User: A tyrosine flanked by glutamates marks a helix of this target, a general stress protein from Bacillales. What would suit a nanobody there?

Target: MTPIVKVYSNDEEIEVNINTLKDQQINAKDVFVLSHDPDRTERIVNQTEVSGINYNRSTVGDEVAKQGSQLREKLQALSISEEDSYEYEELMDQGKVLLIVTDSRARDVL

Starting nanobody: DVQLVESGGGLVQAGGSLRLSCAASGFTIDDAIMYWGRQAPGKGREWVSFIGASRGYPAYASSVKGRFTISRDNAKNTLYLQMNNLKPEDTALYYCAKKELENGILTSKSWGQGTQVTVSS

This is the structural model for those sequences.
Amino acid sequence: MTPIVKVYSNDEEIEVNINTLKDQQINAKDVFVLSHDPDRTERIVNQTEVSGINYNRSTVGDEVAKQGSQLREKLQALSISEEDSYEYEELMDQGKVLLIVTDSRARDVL
Amino acid sequence: DVQLVESGGGLVQAGGSLRLSCAASGFTIDDAIMYWGRQAPGKGREWVSFIGASRGYPAYASSVKGRFTISRDNAKNTLYLQMNNLKPEDTALYYCAKKELENGILTSKSWGQGTQVTVSS
């Protein structure tokens, strides 16, 4: 049960894709948004009424490895492999946003 | 075109060391997410290690952490895997790969042909 993950740089693009998923009757509870910026994540989630993954990326200074562990644990809880979780973390460090869909029908939509 | 050529495999006794190389052409490895994978007989492919672009930390599968070290030499455009304290369960075909986003989907677009590592007890 591997989720479908798509990576975005543009919030408008992710919102369009989420609306397409909803038009295909994919349940909002199976659609997740994640970024390193919880305010950005919350804005997208509120505008599209889907789920968000909240984690505390507080600026605790020297705790960078600890932040990455929390992120990777949340990704793995969505059945994303350990390998992919490190790679998605790298992409999010570059400012990308993840769209994660646990309904396999998304493969035909995205 | 992207090409990846692995070398450095061989037969080694348990506890021994090998250094694998992955010579890259058609792109600059310091701009890419690079990784090593392996496939043991009768098993699917599994990841071993990756190194992100010019920043970030290298990462390792739990089965090899503390024994294997991934690195790159930008002058030679070559990715390395230093394998120490080898065990029979490390026996596999090892290959390197480059990850890319294609329409937002992270994919392994390029694979080398692999180099065989055989660890005898």

Reply: Every structure and outcome here is computed, not measured. Initially, the binder's Trp47, Phe50 and Ala59 meet that tyrosine, target Tyr86. In CDR3, Lys99 pairs with the helix's acids, while Gly104 makes a backbone-to-backbone hydrogen bond with Val7 on a target strand. Numbering is sequential along each chain, not by antibody convention.

User: The first trial gives the binder arginine in place of Ser54, in CDR2. What happens?

Reply: It ranks better and becomes the parent sequence, the basis for further mutations and comparisons. Serine has no lasting contact, whereas arginine forms a salt bridge with target Glu90. That may outweigh losses such as binder Ala53's backbone hydrogen bond to the same glutamate.

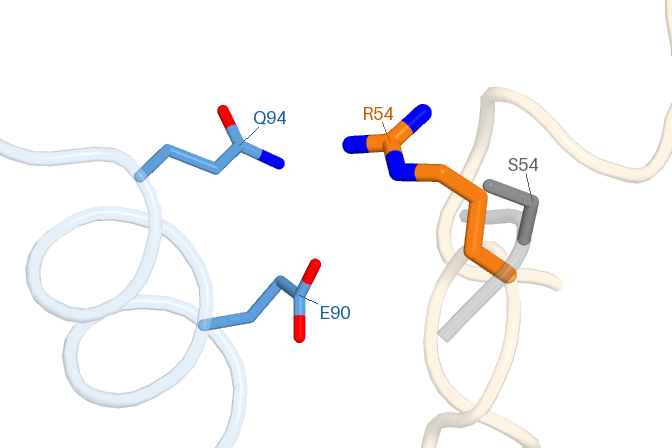
Arginine (orange) in place of Ser54 (gray), with target Glu90 and Gln94 (blue). Here and below, any dashes link polar atoms that lie close in one sampled model; only those that persist from model to model count as bonds in the text.

User: What about proline in place of Gly104 and valine in place of Ile105?

Reply: The pair ranks far worse. The parent sequence holds target Val7 and Lys6 through these positions, but the variant has no reliable placement. Proline lacks a backbone NH and may disrupt strand pairing, though valine could contribute.

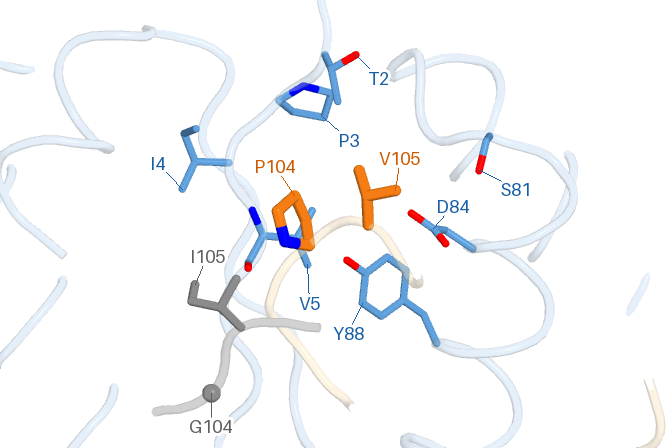
Pro104 and Val105 overlaid on the earlier pose, near target Ile4, Val5 and Tyr88.

User: And tryptophan in place of Leu106, in CDR3?

Reply: It is a far poorer predicted binder. Leucine nestles among target Asp84, Glu87 and Tyr88. With tryptophan the docking becomes uncertain, perhaps because the ring is too bulky.

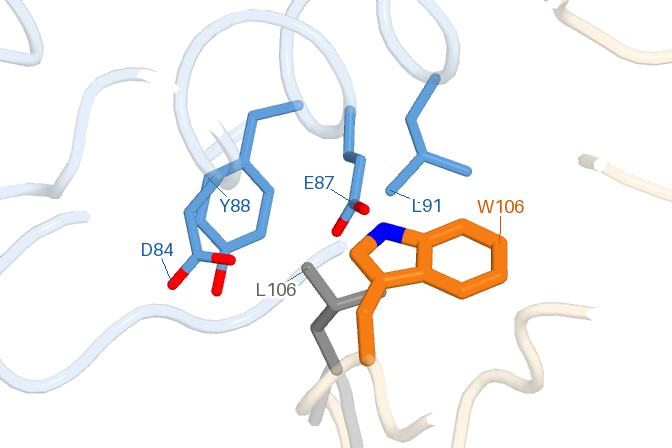
Tryptophan in place of Leu106, with target Asp84, Glu87, Tyr88 and Leu91.

User: Methionine in place of Ile33, in CDR1, with asparagine in place of Phe50, in CDR2?

Reply: The modelled interaction gets stronger, and both mutations are kept. Position 33 retains target Glu90 and trades Glu87 for Tyr86, which position 50 still touches and binder Trp47 regains. A flexible chain with a smaller neighbour may fit around the tyrosine better, but neither earns separate credit.

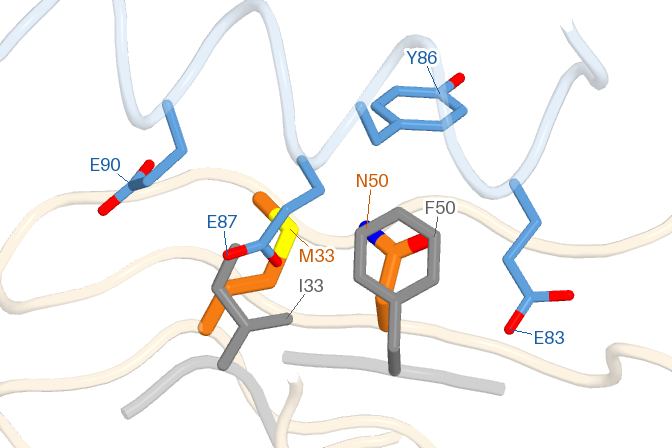
The new Met33 and Asn50, with target Tyr86, Glu87 and Glu90.

User: Arginine in place of Lys99 and tryptophan in place of Leu101, both in CDR3?

Reply: The result is far inferior by the score. Position 99's salt bridges shift from target Glu83 and Asp84 to Asp84 and Glu87, while tryptophan keeps leucine's partners, Val7 and Leu91. Binder Met33 and Asn50 lose target Tyr86, suggesting that the added bulk shifts the fit.

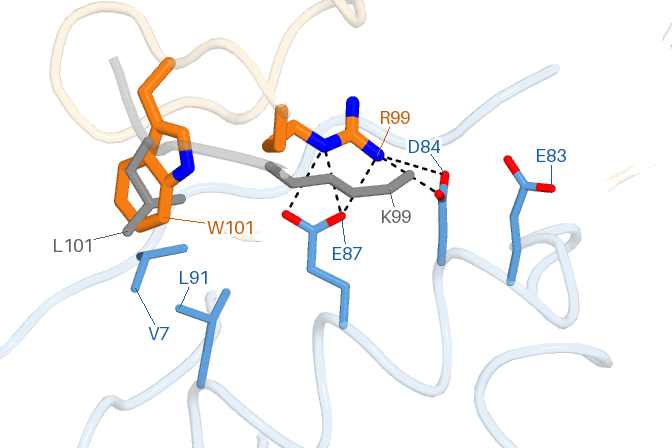
The new Arg99 and Trp101, with target Val7, Asp84, Glu87 and Leu91.

User: How does asparagine in place of Ile105 fare?

Reply: The predicted effect is strongly negative. Asparagine still lies against target Lys6 and adds a hydrogen bond, but binder Met33 and Asn50 leave target Tyr86. The polar bond apparently cannot replace hydrophobic packing.

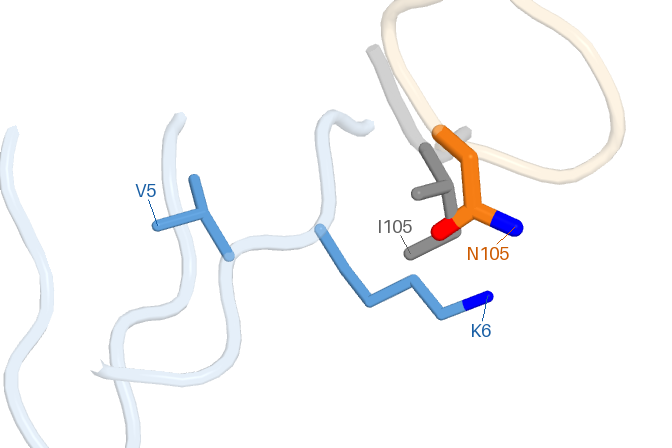
Asparagine in place of Ile105, with target Val5 and Lys6.

User: Glutamate in place of Tyr35, in CDR1, with asparagine in place of Lys99?

Reply: This trial ranks far worse, with no dependable pose. It removes the tyrosine's hydrogen bond to target Glu87 and the lysine's salt bridges, and the acidic helix probably repels the new glutamate.

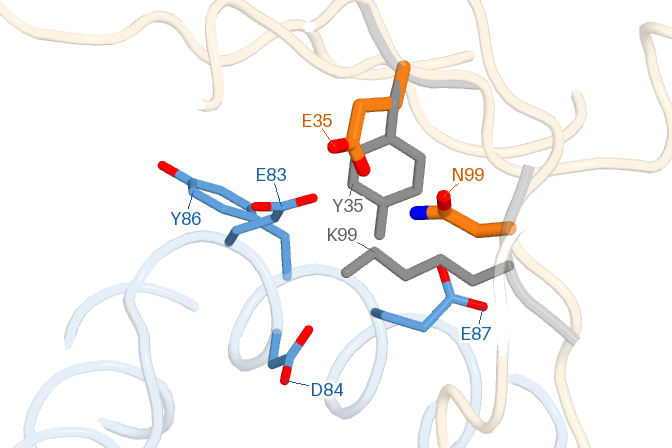
Glu35 and Asn99 overlaid on the earlier pose, near target Glu83, Asp84 and Glu87.

User: Threonine in place of Pro58, in CDR2?

Reply: The predicted effect is neutral, and the parent sequence stays. Neither residue consistently reaches the target.

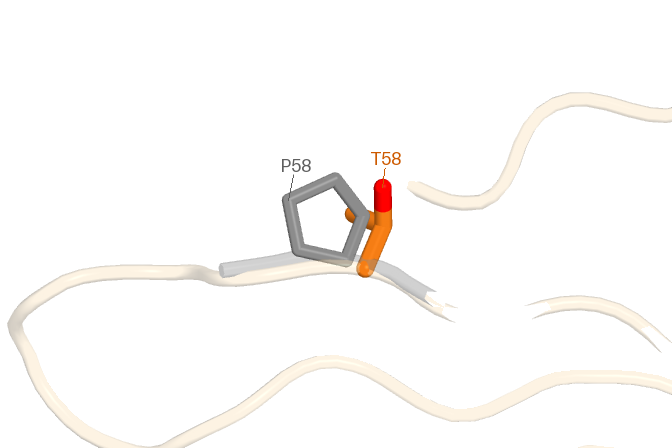
Threonine in place of Pro58, with no target residue near enough to draw.

User: Leucine in place of Tyr57, in CDR2, and isoleucine in place of Thr107, in CDR3?

Reply: That makes a poorer predicted binder. Neither position has a stable target contact before or after, so the cause is unclear, although binder Met33 and Asn50 again lose target Tyr86.

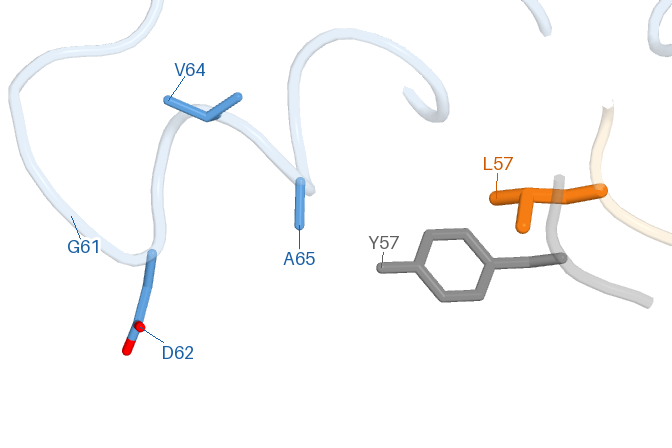
Leucine in place of Tyr57, with target Asp62, Val64 and Ala65.

User: Phenylalanine in place of Ile105 and valine in place of Ser108, both in CDR3?

Reply: The pair is superior by the score and joins the parent sequence. Isoleucine touches only target Lys6, while the ring also reaches Val5 and Leu110. That wider nonpolar contact is the likely reason, since position 108 stays off the interface, but the two are not tested separately.

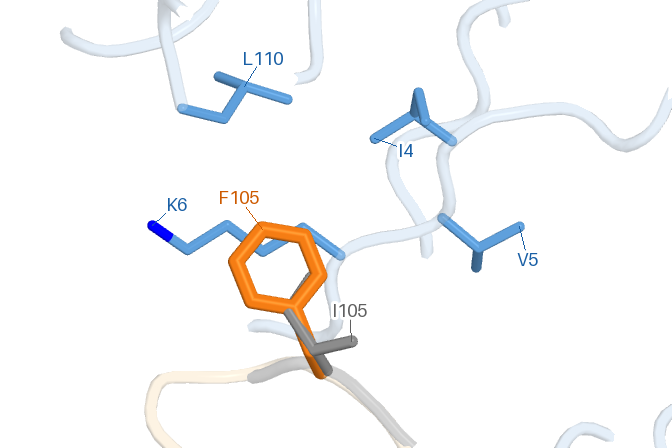
Phenylalanine in place of Ile105, with target Val5, Lys6 and Leu110.

User: Methionine in place of Arg55, in CDR2, and arginine in place of Gly104?

Reply: The modelled interaction gets weaker. Position 55 has no regular partner either way. Arg104 keeps the backbone bond to target Val7 and gains a salt bridge with Glu13, but sits near the target's positive Lys6, while binder Phe105 loses target Leu110. Repulsion may contribute.

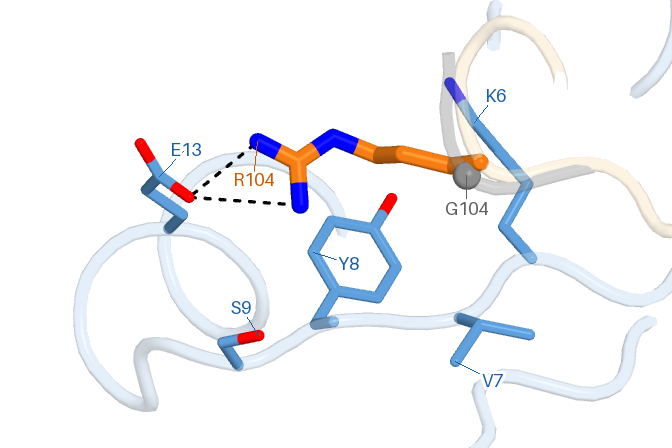
Arginine in place of Gly104, with target Lys6, Val7 and Glu13.

User: And glutamine in place of Gly104?

Reply: It ranks about the same and is not kept. The backbone bond survives, and glutamine adds contact with target Lys6 and hydrogen bonds to Val7 and Glu13. A side chain seems to fit here without helping.

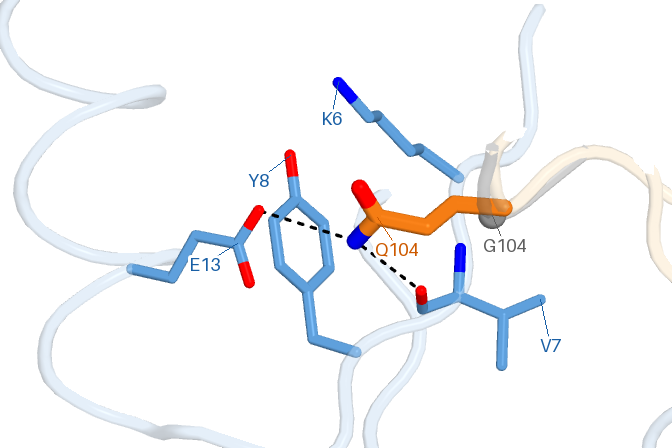
Glutamine in place of Gly104, with target Lys6, Val7 and Glu13.

User: Aspartate in place of Asn103, in CDR3, with proline in place of Phe105?

Reply: The predicted effect is large and negative, leaving the pose unresolved. Asparagine only grazes target Lys6, so losing the ring's packing and constraining the backbone seem likelier causes, though aspartate may share the blame.

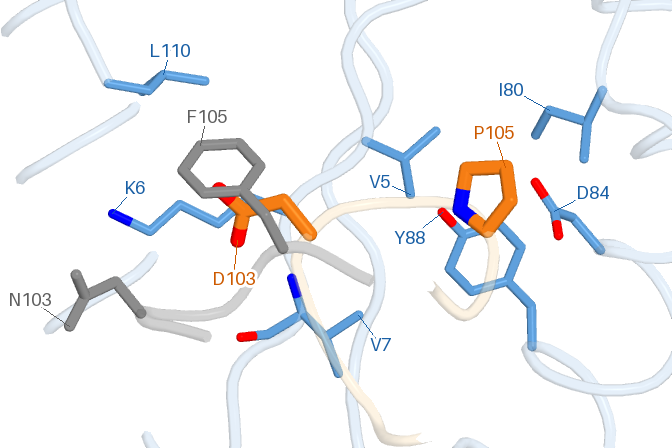
Asp103 and Pro105 overlaid on the earlier pose, near target Val5, Lys6 and Leu110.

User: Asparagine in place of Met33 and histidine in place of Leu106?

Reply: This variant ranks far worse and cannot be placed reliably. Methionine covers target Tyr86 and Glu90, and leucine lies beside Tyr88. Polar replacements probably serve that packing poorly.

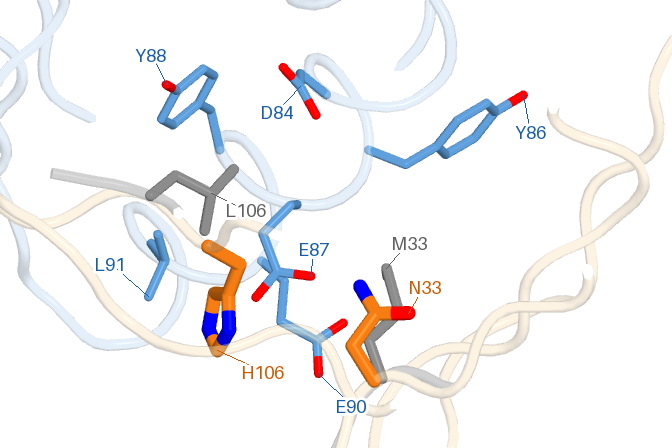
Asn33 and His106 overlaid on the earlier pose, near target Tyr86, Tyr88 and Glu90.

User: Proline in place of Lys99 and isoleucine in place of Phe105?

Reply: It is a much poorer predicted binder, with no convincing pose. Earlier parent sequences tolerate isoleucine, so suspicion falls on proline, which cannot form lysine's salt bridges with target Glu83 and Asp84.

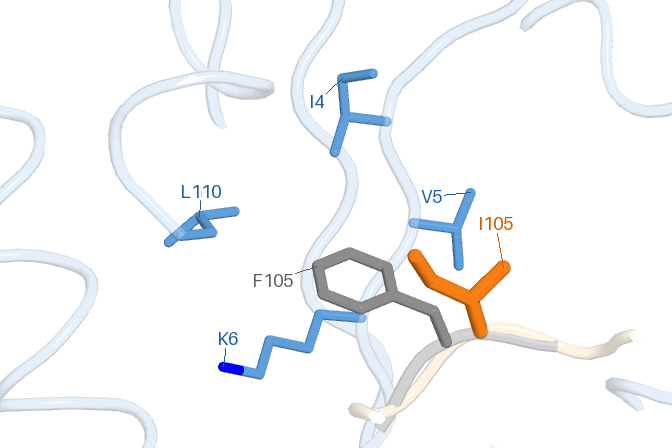
Isoleucine in place of Phe105, overlaid on the earlier pose near target Val5, Lys6 and Leu110.

User: What does lysine in place of Leu106 do?

Reply: The modelled interaction gets much weaker. Lysine keeps leucine's neighbours and adds salt bridges with target Asp84 and Glu87, yet binder Tyr35 loses its bond to that glutamate, and packing on target Tyr86 thins. Burying a charge may cost more than the bridges return.

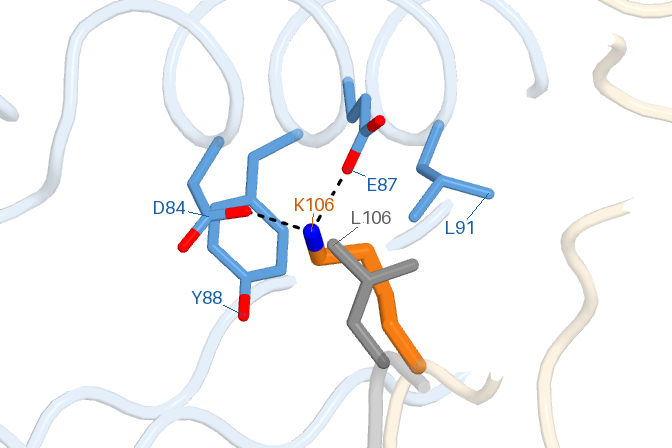
Lysine in place of Leu106, with target Asp84, Glu87, Tyr88 and Leu91.

User: Histidine in place of Ala53 and phenylalanine in place of Ala59, both in CDR2?

Reply: They are far inferior by the score. Histidine swaps alanine's backbone bond to target Glu90 for hydrogen bonds to Glu87 and Glu90, and phenylalanine reaches beyond Tyr86 to Glu82 and Glu83. Binder Met33 loses both its former partners, possibly through crowding.

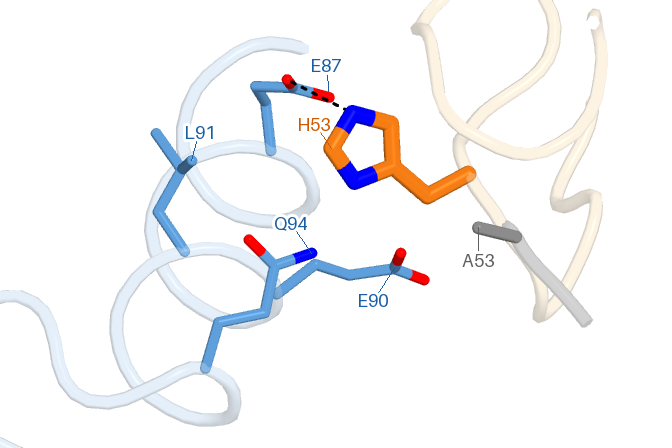
Histidine in place of Ala53, with target Glu87 and Glu90.

User: Which design is best overall, and what does this target want?

Reply: The best carries Met33, Asn50, Arg54, Phe105 and Val108, and ranks far better than the start, with a confidently predicted interface.

Its sequence: DVQLVESGGGLVQAGGSLRLSCAASGFTIDDAMMYWGRQAPGKGREWVSNIGARRGYPAYASSVKGRFTISRDNAKNTLYLQMNNLKPEDTALYYCAKKELENGFLTVKSWGQGTQVTVSS

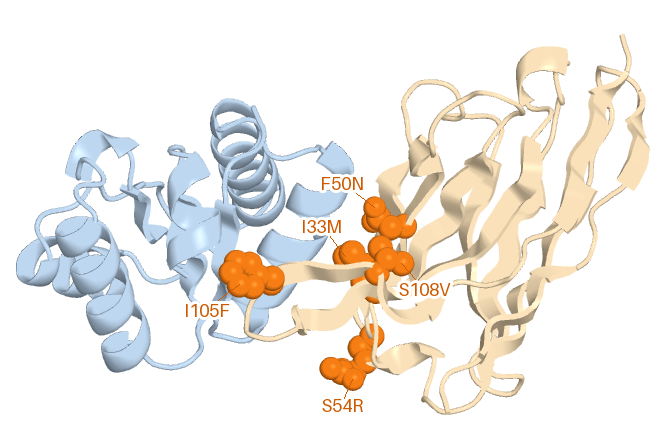
The whole complex, with the target pale blue, the binder pale orange and mutated side chains as orange spheres.

The predictions favor a binder that grips both helix and strand. Around target Tyr86, they favor the binder's Trp47, flexible Met33 paired with compact Asn50, and small Ala59. The helix's acids suit binder Lys99's charge and hydrogen bonds from Tyr35 and Ala53's backbone. Arg54 helps when introduced, although its salt bridge is not among the final contacts.

Toward the strand, they favor leucines at binder positions 101 and 106, a backbone at 104 free to pair with target Val7, and a large hydrophobic side chain at 105. They disfavor bulky or charged replacements for Leu106, asparagine at 105, and combinations that replace Lys99, put proline in CDR3's contact positions or enlarge both Ala53 and Ala59. Extra polar bonds alone do not ensure a better predicted binder, especially when packing on target Tyr86 slips.